The target is a lasso peptide biosynthesis PqqD family chaperone from Nocardia.

Target sequence: MDTTTPRPGLSFVRTEYGGVVLDLKQGEYWRLNPVGAEVFASLLAGDAADPVAAVLDRFDVDAVTAQRDVAELVSHLRAVGLVPS

Starting nanobody, numbered sequentially along the chain: EVQLVESGGGVVQPGGSLRLSCAASGFTVSSYPLYWYRQAAGIERELIAAISVGGETFYVDSVKGRFTISRDNSENTMYLQMNSLRAEDTGLYYCARANIDSPFLFPLSKGNYSWGQGTLVTVSS

All structures and outcomes here come from computation, and none has been measured by experiment.

Relative to the starting nanobody, our first working design, G111→H makes a poorer predicted binder. G111, in CDR3, only grazes target E28, and the mutant cannot be placed confidently on the target. Glycine may supply a backbone shape or clearance that a larger residue cannot, and it stays.

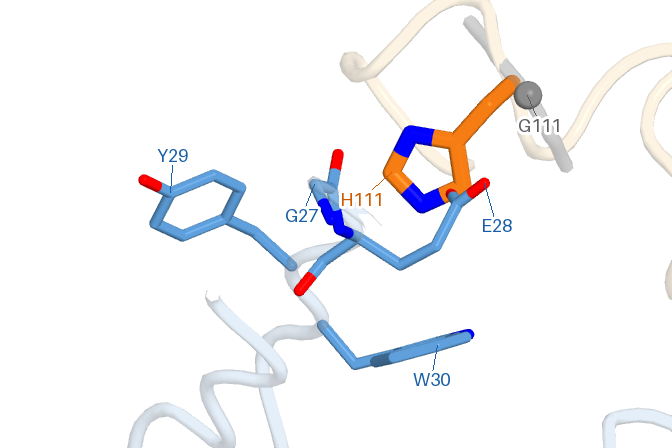
G111→H laid onto the working design's pose near target E28 and W30, with the old residue gray, the new one orange and the target blue. Here and below, any dashes link polar atoms that lie close in one sampled model; some don't hold up in repeat predictions, and the text doesn't count them.

Under L108→F, the interface is expected to weaken. In CDR3, L108 forms a backbone hydrogen bond with target Y29 and lies against Y29, W30 and R31. The mutant has no reliable pose to show how the ring would sit, and leucine is kept.

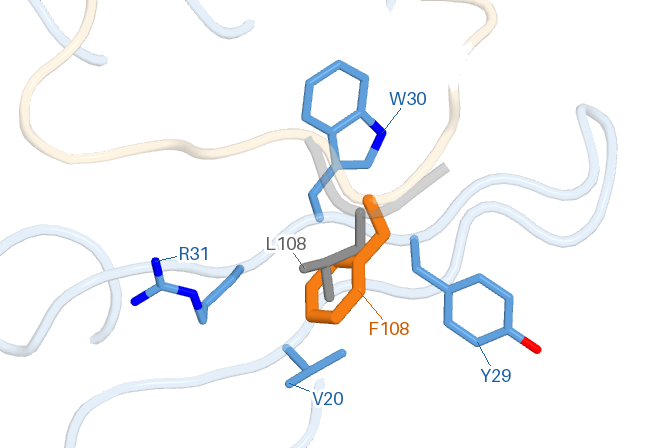
L108→F beside target Y29, W30 and R31.

S109→D/G111→R appears to impair predicted binding and is dropped. Binder S109 hydrogen-bonds to target E28 and the backbone of Y29. Aspartate could repel E28, but the pose is uncertain and the glycine is also gone, so neither mutation can be blamed alone.

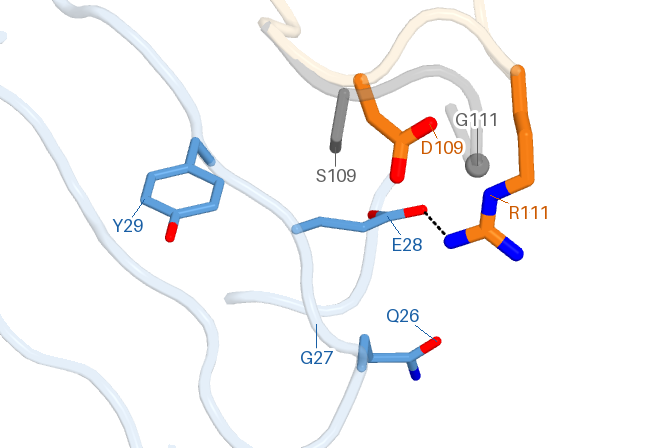
S109→D/G111→R near target G27, E28 and Y29.

Upon F106→M, the complex is predicted to form far more readily, and this mutant becomes the working design. The CDR3 methionine keeps the backbone hydrogen bond to target R31 but gives up the ring's packing there, while binder F58, in CDR2, now meets R31. A slimmer, flexible side chain may let the loops settle better. Binder S109 loses its hydrogen bond to target E28, however, and binder N112 leaves target W30, so the contacts only partly explain so large a gain.

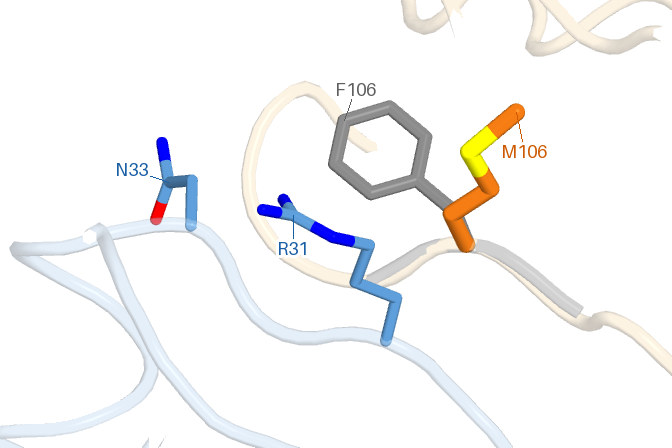
F106→M beside target R31 and N33.

On this new background, L108→F makes a far poorer predicted binder. Leucine now rests against target Y29 and R31, and replacing it again leaves the binding arrangement unresolved. The working design keeps L108.

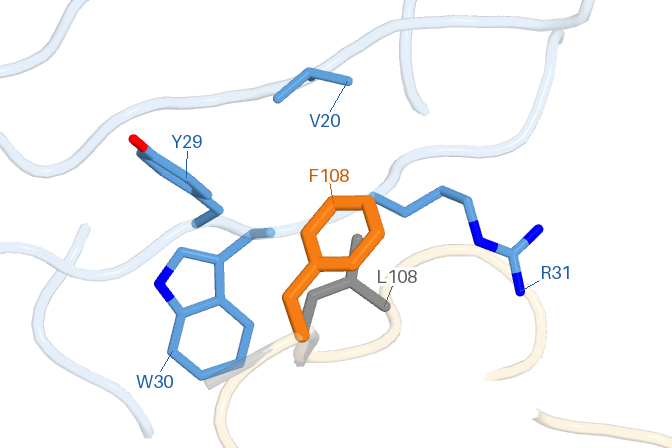
L108→F near target V20, Y29, W30 and R31.

Under I100→L/F104→H, both in CDR3, the modelled interface becomes weaker, and neither mutation is kept. L100 retains target H76 and adds V80. H104 still touches target N33, V35 and L73 but loses D69 and E72, and binder F58 parts from target R31. The smaller, more polar ring probably fills this site between helices less well, though it is not tested alone.

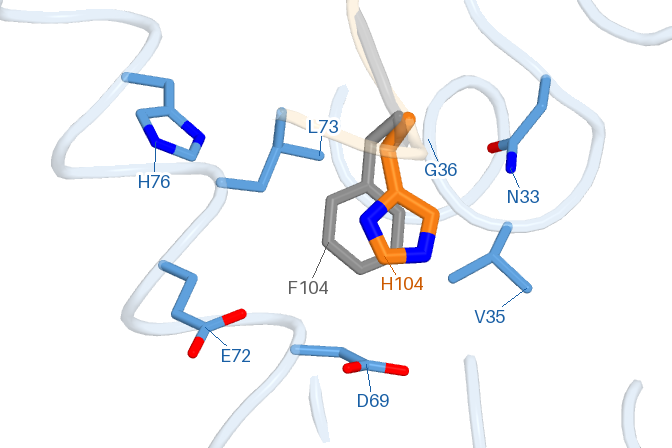
F104→H among target N33, V35, D69, E72 and L73.

F58→N/L108→Y appears to impair predicted binding severely and is set aside. Both original side chains lean on target R31, so the pair may disturb packing around that arginine. With no trustworthy pose, this remains an inference.

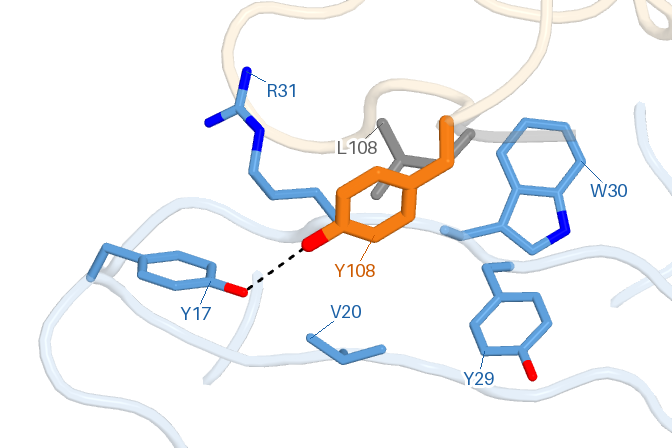
L108→Y near target Y17, Y29, W30 and R31.

Upon F104→Y/L108→Y, the complex is expected to form far less readily, so the working design stands. Binder F104 sits against nonpolar target V35 and L73, where an added hydroxyl could be costly to bury. The mutant cannot be positioned reliably, though, and it shares Y108 with the previous one, so either tyrosine could be responsible.

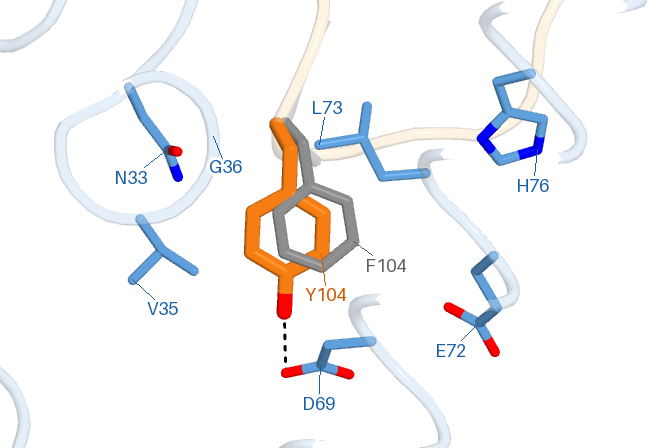
F104→Y among target N33, V35, D69 and L73.

Relative to the working design, E56→I makes a far poorer predicted binder and is discarded. E56, in CDR2, only brushes target Y17, and isoleucine finds no lasting contact. Elsewhere, binder F58 and P107 lose their packing on target R31 and W30, respectively. Binder S109 and N112 gain hydrogen bonds to target E28, and N112 meets target W30. A peripheral residue can apparently shift the wider interface, although these exchanges do not clearly explain the size of the loss.

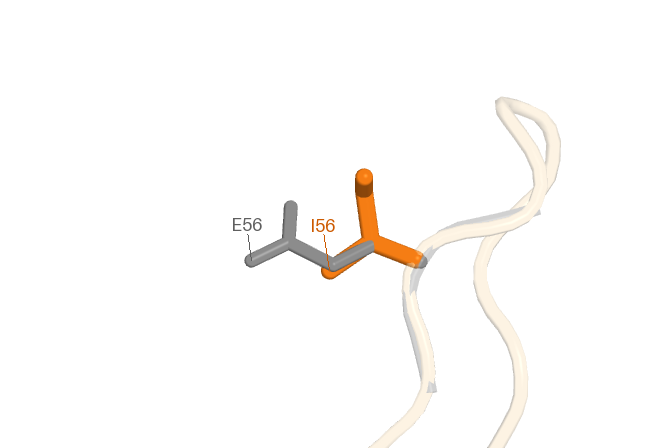
E56→I with the earlier binder laid onto the new pose and no target residue close enough to draw.

Under F58→D/P107→W, the predicted interface becomes far weaker, and both mutations are dropped. They remove the ring lying on target R31 and the CDR3 proline lying on target W30. Proline restrains a loop, and bulky tryptophan might reshape it, but no dependable pose is available to check.

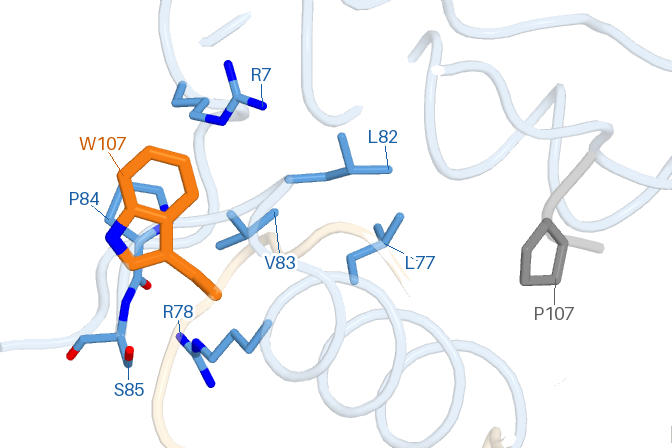
P107→W laid onto the working design's pose, near target L77, R78, L82 and V83.

S102→L/F104→I appears to impair computed binding greatly and is not carried forward. Leucine cannot reproduce the serine hydroxyl's hydrogen bonding next to target H76, and branched isoleucine has a different shape from the flat ring beside target V35 and L73. Either could matter, as the mutant's placement is uncertain.

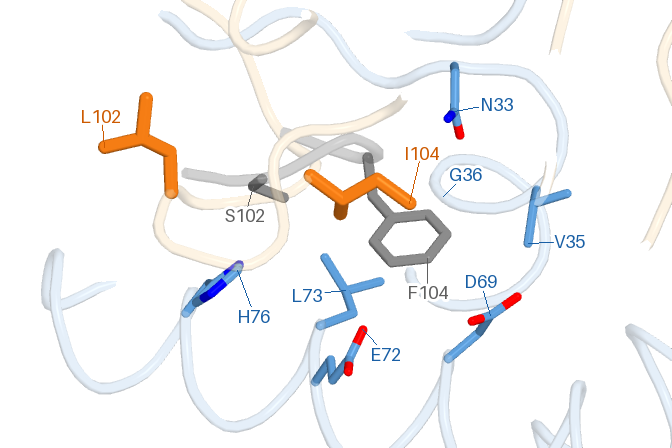
S102→L/F104→I near target V35, L73 and H76.

Upon L108→F/S109→N, the modelled complex forms far less readily, leaving the working design unchanged. Both original residues hydrogen-bond to the backbone of target Y29, and the mutant has no clear pose. L108→F alone already fares badly on this background, and asparagine does not rescue it.

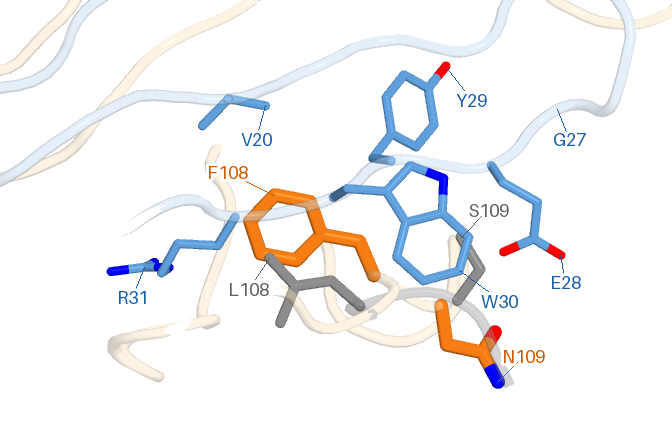
L108→F/S109→N along target E28, Y29, W30 and R31.

P103→K/N112→M makes the nanobody a better predicted binder, and both CDR3 mutations join the working design. K103 keeps the backbone hydrogen bond to target N33 and adds a salt bridge to D69, despite the like charge of target R68 nearby. M112 lies against target E28 and W30, where asparagine had no stable contact. These gains plausibly outweigh binder F104 losing target E72, but the credit cannot be divided.

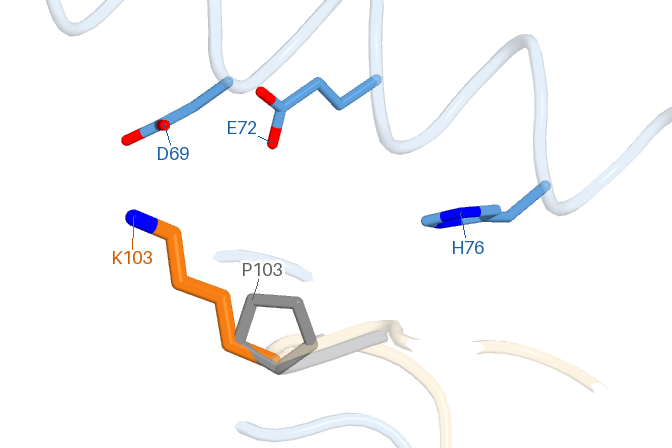
P103→K near target D69, E72 and H76.

Under F104→H/S109→N, the interface is predicted to weaken, and the pair is dropped. H104 touches the same target residues as phenylalanine. N109 keeps serine's contacts and adds a hydrogen bond to the backbone of target G27, while binder M112 loses target E28. The contacts explain little, though histidine may again be too polar for target V35 and L73.

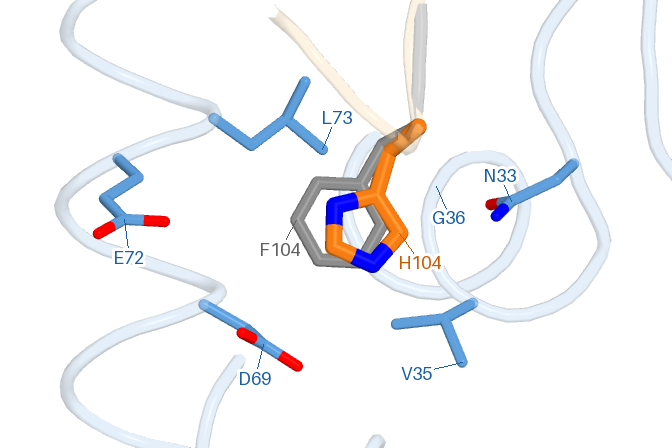
F104→H beside target N33, V35, D69 and L73.

D101→P/L108→F appears to improve predicted binding and becomes the working design. In CDR3, P101 trades aspartate's hydrogen bond to target H76 for packing against it. F108 holds target Y29 and reaches R31, which leucine no longer touches on this background. Binder L105 and M112 both gain target V80. Binder S109 switches its hydrogen bond from target Y29 to E28, while binder S102 loses its hydrogen bond to target H76 and K103 its salt bridge. Since L108→F hurts earlier designs, P101 or the mutations at 103 and 112 may shape the loop to accept the ring.

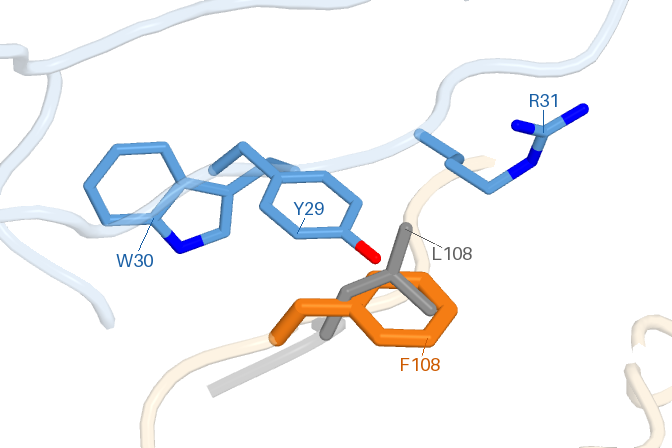
L108→F against target Y29, W30 and R31.

Upon F58→E/F108→L, the complex is expected to form less readily, so both phenylalanines stay. E58 remains against target R31 and adds a salt bridge to it, but L108 does not reach that arginine. The earlier polar contacts of binder S102, K103 and S109 return, while S109 loses its hydrogen bond to target E28 and binder L105 loses target H76 and V80. Added polar contacts seem not to repay lost packing here.

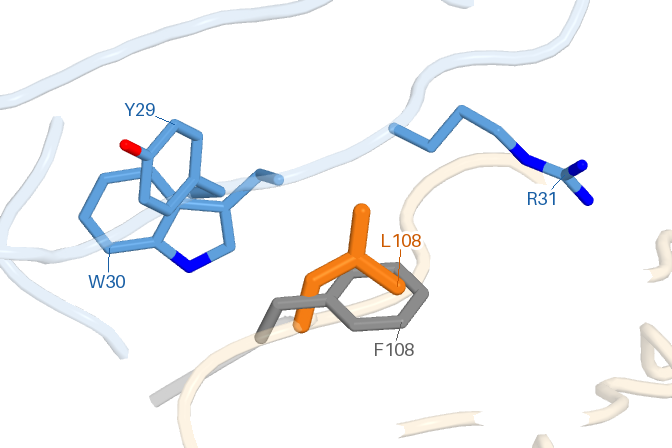
F108→L against target Y29, W30 and R31.

The best design of the series carries D101→P/P103→K/F106→M/L108→F/N112→M. It has a confidently modelled interface and is predicted to bind far better than the starting nanobody.

Its sequence is: EVQLVESGGGVVQPGGSLRLSCAASGFTVSSYPLYWYRQAAGIERELIAAISVGGETFYVDSVKGRFTISRDNSENTMYLQMNSLRAEDTGLYYCARANIPSKFLMPFSKGMYSWGQGTLVTVSS

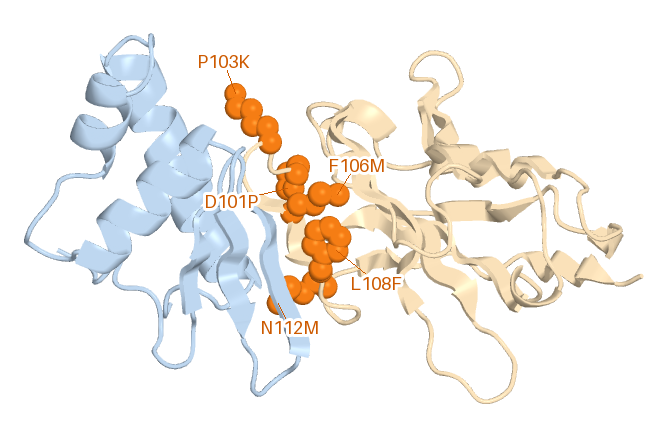
The final complex, with the target pale blue, the binder pale orange and side chains that differ from the start as orange spheres.

For this target, the predictions favor a CDR3 whose backbone at 104, 106 and 108 pairs with target N33, R31 and Y29, surrounded by mostly nonpolar packing. On the helical side, they favor binder F104 against target V35 and L73, binder L105 among target W30, L32, H76, L77 and V80, and binder I100, P101 and S102 around target H76. Along the strand, the favored binder has a compact proline at 107, a small hydrogen-bonding serine at 109, and F58 from CDR2 resting on target R31.

Flexible methionine in place of phenylalanine at 106 is the only gain traced to a single mutation. K103 with M112, and P101 with F108, are favored as pairs, and the ring at 108 is favored only in the loop carrying all of these changes.

The predictions argue against replacing binder G111 with a large residue or E56 with isoleucine. Mutants that replace F58 or F104, or put tyrosine at 108, also fare worse, though always alongside a second mutation. Above all, they favor preserving packing: extra hydrogen bonds or salt bridges do not reliably compensate for its loss.